The target was a DUF2141 domain-containing protein from Pedobacter: MKQIIKSIAIIIMVISLTNLKSFGQEALNIKVSNIKINSGKIIVEIYNAKNNWLKTPFRKVVLLTNQEVQTASFQVPYGNYAVTIYQDLNSNGETDMNFIGIPKEPVGFGNNYKPFGEPKYESCLIAFTATLKPQEIKLYKVF

The starting binder was a nanobody of 113 residues: QVQLVESGGGLVQPGRSLRLSCAASGYTLDEGPDAWYRQAPGKQRELVASINMLRKTKYADSVKGRFTISRDNGKNTVYLQMNSLKPEDTAVYYCNVGLKSYWGQGTQVTVSS

The two are predicted to dock like this:
Amino acid sequence: MKQIIKSIAIIIMVISLTNLKSFGQEALNIKVSNIKINSGKIIVEIYNAKNNWLKTPFRKVVLLTNQEVQTASFQVPYGNYAVTIYQDLNSNGETDMNFIGIPKEPVGFGNNYKPFGEPKYESCLIAFTATLKPQEIKLYKVF
Amino acid sequence: QVQLVESGGGLVQPGRSLRLSCAASGYTLDEGPDAWYRQAPGKQRELVASINMLRKTKYADSVKGRFTISRDNGKNTVYLQMNSLKPEDTAVYYCNVGLKSYWGQGTQVTVSS
Repeated sequence: MKQIIKSIAIIIMVISLTNLKSFGQEALNIKVSNIKINSGKIIVEIYNAKNNWLKTPFRKVVLLTNQEVQTASFQVPYGNYAVTIYQDLNSNGETDMNFIGIPKEPVGFGNNYKPFGEPKYESCLIAFTATLKPQEIKLYKVF
Repeated sequence: QVQLVESGGGLVQPGRSLRLSCAASGYTLDEGPDAWYRQAPGKQRELVASINMLRKTKYADSVKGRFTISRDNGKNTVYLQMNSLKPEDTAVYYCNVGLKSYWGQGTQVTVSS
């Protein structure tokens, strides 16, 4: 009886710990619009720490370009995430750098922020809460 | 006025490394895109590596896995780390920065025994 109760308590504690991690994940959905159809891939990245900004994303989702609008979904805890998006026009496995001039790949940022230079982490932040309104980020070409 | 000064070139033996620097003044590099090009005598100038405003990089097939482009906004400088150098890497290397396409004067890299 006491051995069985101790074993059950250990099993319940392990199950509770694993379930706590699972219950901390929510769907952050980001609609991406103005995609150049049939051209490469859409790379959607989110950052959860300024020290990792533009170095190592917290999560990455890759979207097809078969439609002008696509949705990225991240399973992440509520919190603050800076969002960057770009359309990688050479993503079909080609690494052809014989092209003269660098292609102007479309980009997008959280809050539809349009930086004058390298994007600022704070300007791209979205506060992901249970009441977050639907997010749509429209791609544009850097001029 | 915008000035770009490339440095770090030289004569090295095959298999060695060099680090090229492109320091900008009169222009802030964080706008990207920034790139390194090279031109061997009698050849067309070719794109070697690029880095965009999101710090995403692209490389020519001939240098992929050996060269690394990076940008340090605090120093207003673009770098090209060149490892495992080969004689065919011998060229004048030029940095090209920004949407208005500013060019440096070039730095010679010679890989020879």

The site combined strand residues of the target, including Glu45, Tyr86, Asp88 and Phe109, with loops around Met97 to Glu105 and Pro115 to Pro119, and the terminal Val142 and Phe143. Numbering runs sequentially along each chain and follows no antibody scheme. All structures and binding outcomes here were computed rather than measured.

In the starting model, the nanobody's CDR2 placed Leu54 against target Tyr86, Phe109 and Pro119, while its Lys56 formed a salt bridge with target Glu45 and its Lys58 with target Asp88 and Glu105. Binder Asp30, Arg55, Arg71 and Asn73 converged on target Glu118. Each mutant was made from the best design so far and compared with it.

Modeling suggested that, upon the P33I replacement in CDR1, the binder roughly retained its affinity for the target. Isoleucine rested against target Ile102, as proline had. The pose shifted, and framework residues Tyr37, Leu47 and Asn96 picked up contacts with target Ile100 or Ile102, without a net benefit. Either nonpolar side chain seemed to suit this spot, and Pro33 was kept.

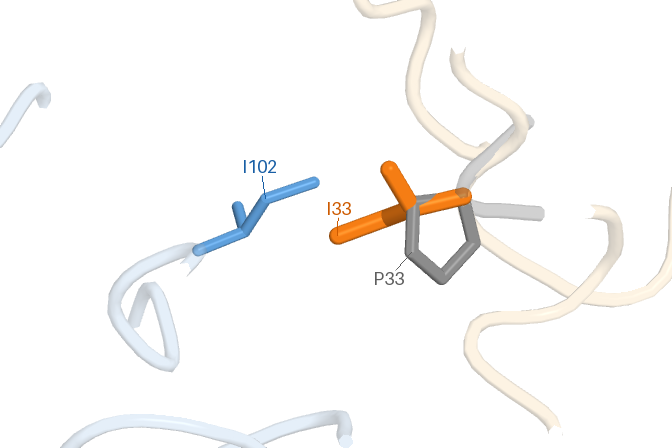
P33I is shown beside target Ile102, with the old side chain in gray, the new one in orange and the target's residues in blue. Only one of the repeated predictions is pictured each time, with dashes for its possible hydrogen bonds; the text goes by what most predictions agree on, which may be fewer bonds.

With K56N in CDR2, affinity for the target was predicted to decrease sharply. Binder Lys56 had lain along target Tyr86 while pairing with Glu45, and the mutant could not be placed reliably on the target. Asparagine is short and neutral, so it probably supplied neither the reach nor the charge for that arrangement. Lys56 stayed.

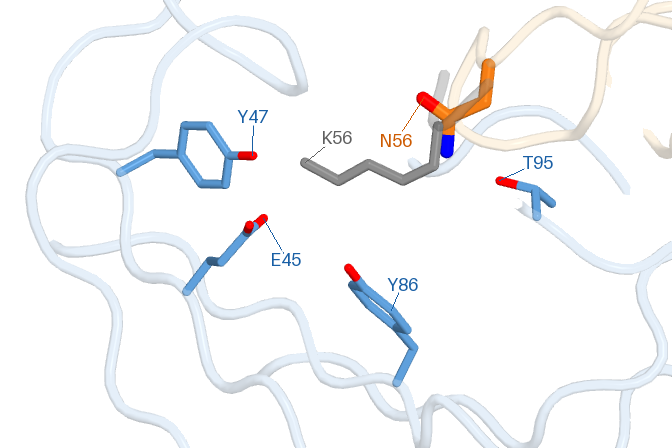
K56N is shown with target Glu45, Tyr47, Tyr86 and Thr95.

For K56Q with Y59R, both in CDR2, the model expected binding to fall steeply. Again no dependable pose emerged. Glutamine is longer than asparagine but still cannot form a salt bridge with target Glu45. Binder Tyr59 had made no steady contact, so the lost lysine was the likelier cause, though the new arginine may have contributed. Both replacements were dropped.

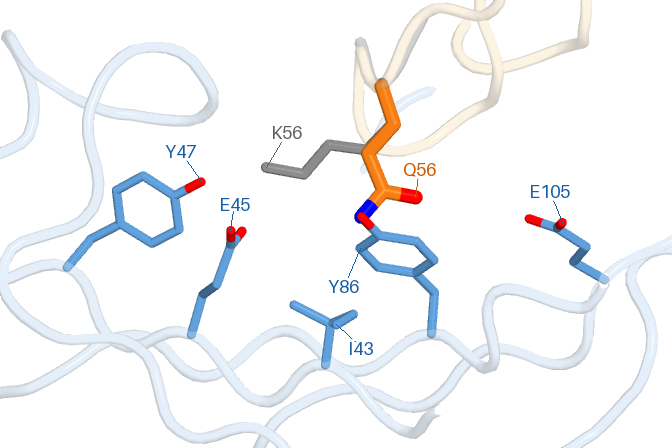
K56Q is laid onto the earlier design's pose, among target Ile43, Glu45, Tyr47, Tyr86 and Glu105.

With E31R in CDR1 and M53Q in CDR2 in place, the target was predicted to be held more tightly. Binder residue 31 moved its contact from target Gly117 to Phe116, and residue 53 exchanged contact with target Val142 for a hydrogen bond to the backbone of Gly117. Swapping an acid for a base near target Glu118 plausibly helped, but the two effects could not be separated. This mutant became the best design so far.

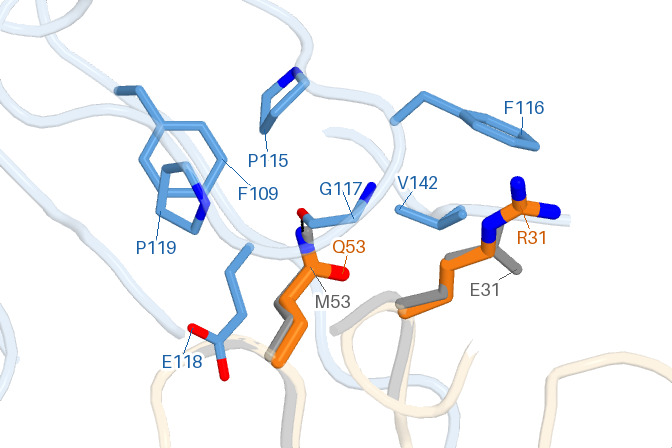
E31R and M53Q are shown with target Phe109, the Pro115 to Pro119 loop and Val142.

What L29V in CDR1 did, basically, was boost predicted binding. Neither leucine nor valine made steady contact with the target, and binder Leu99 lost its contact with target Phe143, so the contacts did not explain the gain. The smaller, branched side chain may have changed how CDR1 sat. Val29 was carried forward.

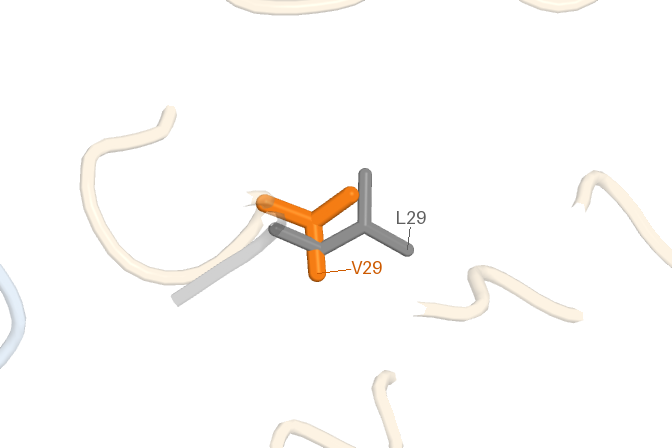
L29V is shown with no target residue close enough to be drawn.

The paired CDR2 replacements S50E and Q53D greatly reduced computed affinity for the target. Binder Ser50 had sat against target Ile102, and Gln53 had hydrogen-bonded to the backbone of target Gly117, whereas the mutant found no well-defined pose. Carboxylates are costly to bury against nonpolar groups, and the site already carried several acids. Either new charge could have been responsible, and neither was kept.

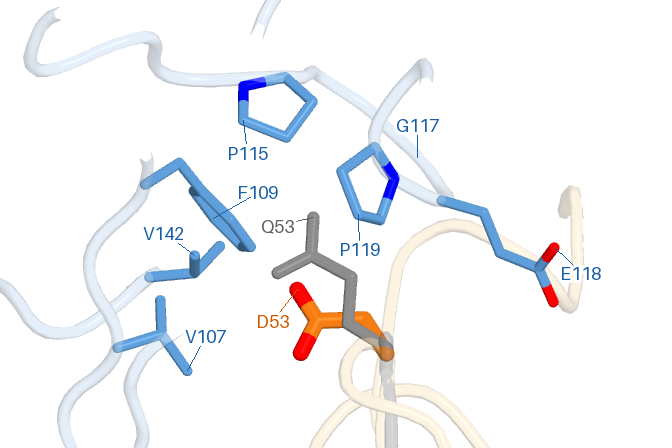
Q53D is laid onto the earlier design's pose, near target Val107, Phe109, Gly117, Glu118 and Val142.

Modeling suggested that, upon D30S in CDR1 and L54R in CDR2, the binder lost much of its affinity. No trustworthy complex was obtained. Binder Asp30 had made a backbone-to-backbone hydrogen bond with target Glu118, and binder Leu54 had nestled among target Thr84, Tyr86, Phe109 and Pro119. That largely nonpolar patch seemed a poor home for arginine's charge, although this mutant alone could not assign the blame. It was set aside.

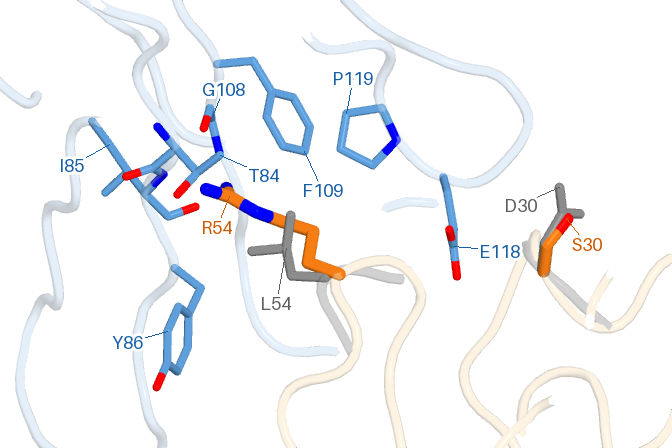
L54R and D30S are laid onto the earlier design's pose, near target Thr84, Tyr86, Phe109, Glu118 and Pro119.

With D30S and L54I together, affinity was expected to stay about the same. Binder Ser30 preserved the backbone hydrogen bond with target Glu118. Ile54 still met target Tyr86, Phe109 and Pro119, trading Thr84 for the target's own Leu54. Since D30S was common to this mutant and the previous one, the comparison pointed to arginine as the earlier problem and to a need for a hydrophobic side chain at binder position 54. The best design so far was unchanged.

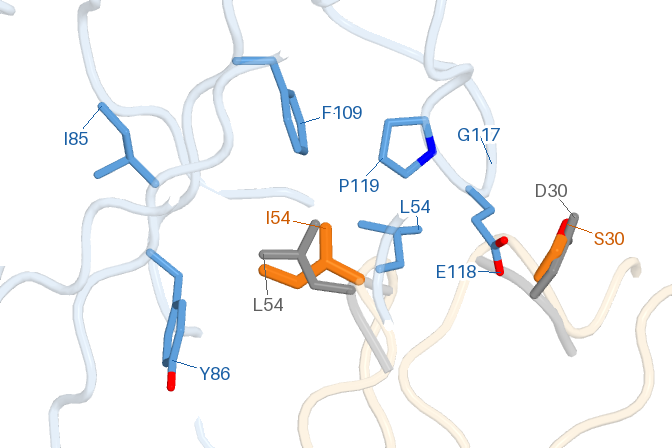
L54I and D30S are shown with target Leu54, Tyr86, Phe109, Glu118 and Pro119.

For Q53M in CDR2 with L99Y in CDR3, the model expected binding to rise. The restored methionine gave up the hydrogen bond to target Gly117 and lay against target Val107, Phe109 and Val142. Tyr99 kept the contacts that leucine had by then with target Ile102 and Lys104, and also reached Phe143. Better coverage of nonpolar surface was a plausible reason, though neither replacement was tested alone. Both were carried forward, showing that Gln53 was dispensable.

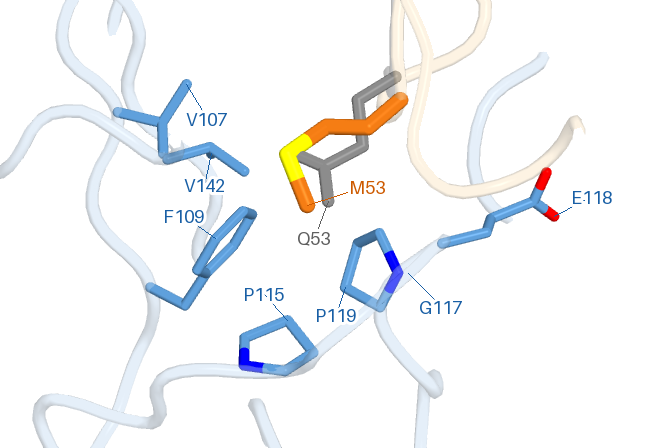
Q53M is shown with target Val107, Phe109, Pro115, Gly117 and Val142.

With G32N in CDR1 and R55V in CDR2 in place, the target was predicted to be held more weakly. Valine touched target Leu54 and Glu118 but could not reproduce arginine's salt bridge to Glu118, while Asn32 only grazed target Val142 and Phe143. Binder Arg31, Leu47 and Met53 also lost contacts. The missing charge pair probably mattered, though replacing a flexible glycine could also have disturbed CDR1. The mutant was discarded.

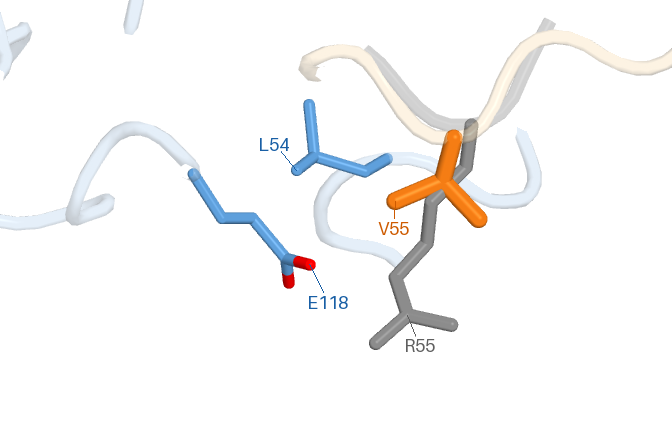
R55V is shown with target Leu54 and Glu118.

The Y27I replacement in CDR1, together with R55F, greatly reduced predicted affinity. Binder Tyr27 had only brushed target Phe143, whereas Arg55 had paired with target Glu118, and the mutant had no reliable pose. Phenylalanine offers an acid no countercharge, which again implicated the salt bridge. The contacts did not show why the loss exceeded that of the valine mutant, and Y27I may have shared in it. Neither replacement was kept.

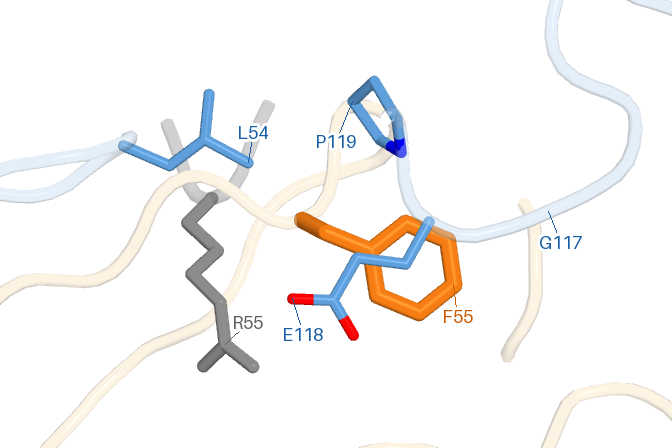
R55F is shown with target Leu54, Gly117, Glu118 and Pro119.

Modeling suggested that, upon S50L and K56R in CDR2, the binder lost affinity. Arg56 hydrogen-bonded to target Tyr86 and touched Ile100, but the salt bridge to Glu45 was gone. Leu50 lacked serine's contact with target Ile102 and merely skimmed Ile100 and Gly101. The pose shifted, and binder Asp30 lost contacts with target Gly117 and Glu118. A positive charge at position 56 thus did not guarantee the salt bridge, perhaps because one or both larger side chains displaced the binder. Ser50 and Lys56 stayed.

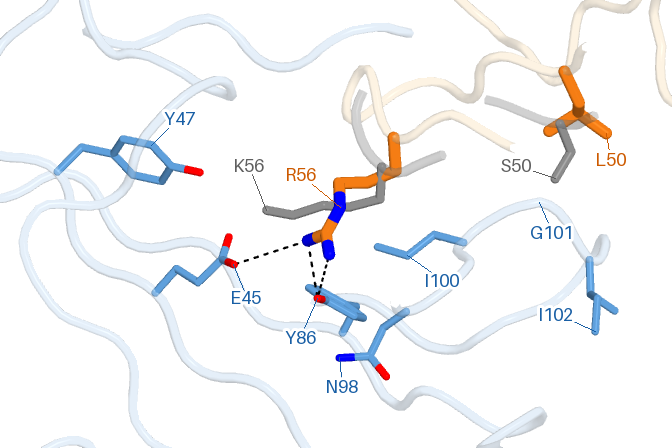
K56R and S50L are shown with target Glu45, Tyr86, Ile100, Gly101 and Ile102.

With Y27L and G32H, both in CDR1, affinity was expected to decrease. Both original residues had lightly touched target Phe143. His32 now leaned on that ring, but Leu27 made no steady contact, and binder Met53 came away from target Val107 and Phe109. The new contact may have come at the expense of packing elsewhere, and the mutant was not retained.

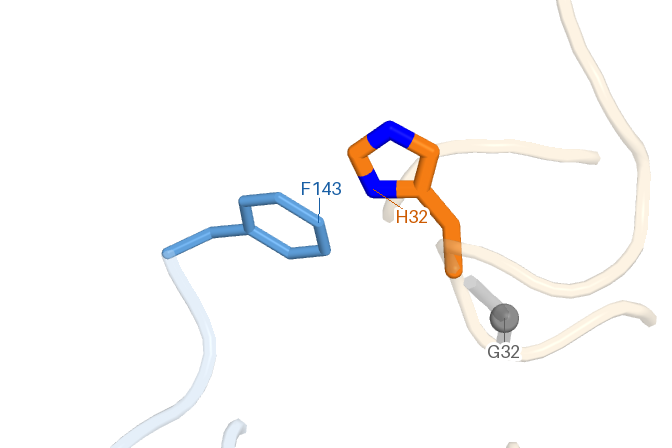
G32H is shown beside target Phe143.

For D30S alone, the model expected binding to hold about level. Serine kept the backbone-to-backbone hydrogen bond with target Glu118, while losing aspartate's additional hydrogen bond to that backbone and its packing against Gly117 and Glu118. This suggested that the main chain did the important work at this CDR1 position. Asp30 remained in the best design so far.

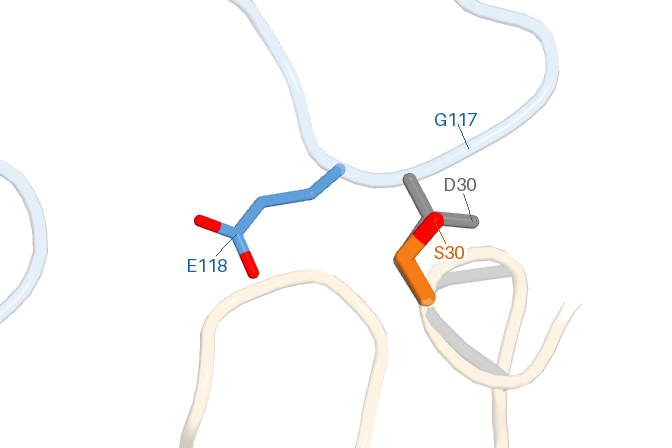
D30S is shown with target Gly117 and Glu118.

With Y59F in CDR2 and K100S in CDR3 in place, the target was predicted to be held more tightly. Phe59 just reached target Met97, where tyrosine had made no steady contact, and Ser100 gave up lysine's glancing contact with target Ile100 and Gly101. Elsewhere, binder Tyr99 gained a hydrogen bond to the backbone of target Ile102, and binder Pro33 and Arg71 settled against target Phe143 and Glu118 respectively, although Met53 left target Val107. The benefit therefore looked indirect and could not be assigned to either replacement. Both were carried forward.

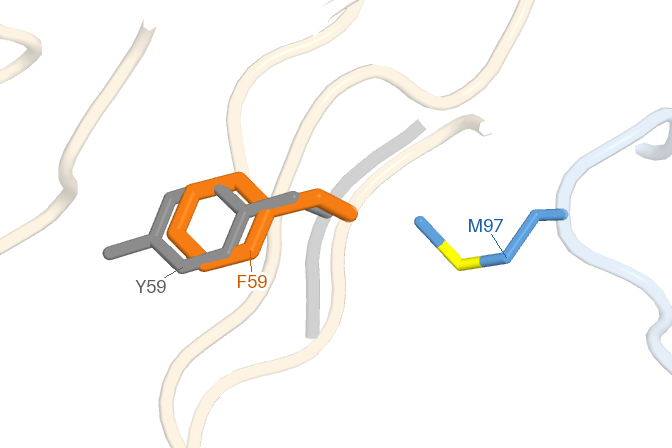
Y59F is shown beside target Met97.

What D30L in CDR1 did was reduce predicted binding severely. Leucine still touched target Glu118, but the hydrogen bonding was lost, including the backbone pairing that serine had preserved. Binder Arg31 lost its hydrogen bond to the backbone of target Val142, binder Leu54 left target Pro119, and Met53 slid from target Gly117 toward Pro115 and Pro119. A bulky nonpolar side chain apparently upset the fit between the two backbones. Asp30 was kept.

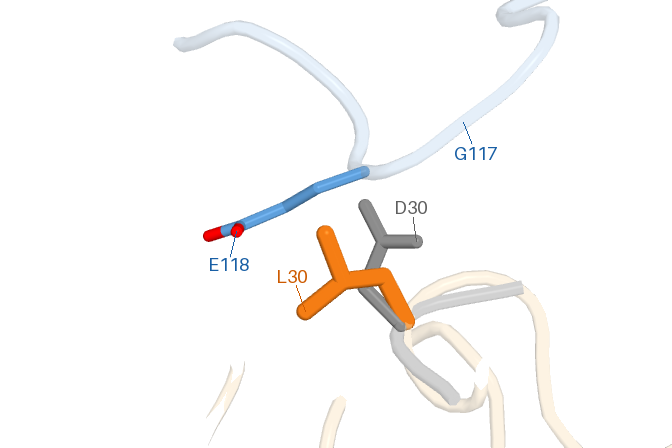
D30L is shown with target Gly117 and Glu118.

The best design overall carried L29V, E31R, Y59F, L99Y and K100S, had a confidently modelled interface, and was predicted to bind far better than the start: QVQLVESGGGLVQPGRSLRLSCAASGYTVDRGPDAWYRQAPGKQRELVASINMLRKTKFADSVKGRFTISRDNGKNTVYLQMNSLKPEDTAVYYCNVGYSSYWGQGTQVTVSS

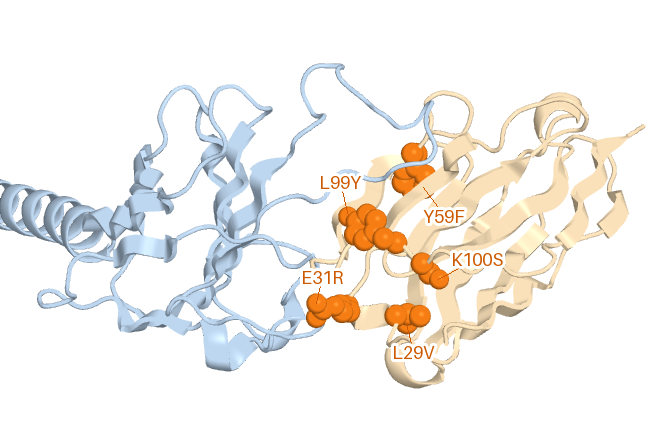
The whole final complex is shown with the target in pale blue, the binder in pale orange and the side chains that differ from the start as orange spheres.

Against this target, the predictions favored a hydrophobic center flanked by well-placed positive charges. Binder position 54 suited leucine or isoleucine against target Tyr86, Phe109 and Pro119, with Met53 alongside on target Val142. Around them, binder Lys56 paired with target Glu45, and Arg55 with target Glu118. Binder Lys58 and Arg71 added salt bridges but were never varied. Position 30 suited a small polar residue, aspartate or serine, that preserved backbone pairing with target Glu118. Binder Arg31 and Tyr99, each introduced with another replacement, combined packing against target Phe143 with hydrogen bonds to the target's backbone. Val29 and the Phe59 and Ser100 pair were favored despite little direct contact.

The predictions disfavored leucine at binder position 30, arginine at 54, and every mutant that replaced Arg55 or Lys56. On the evidence of paired replacements only, they also argued against acids at 50 and 53, extra bulk at 50, and replacing Tyr27 or Gly32.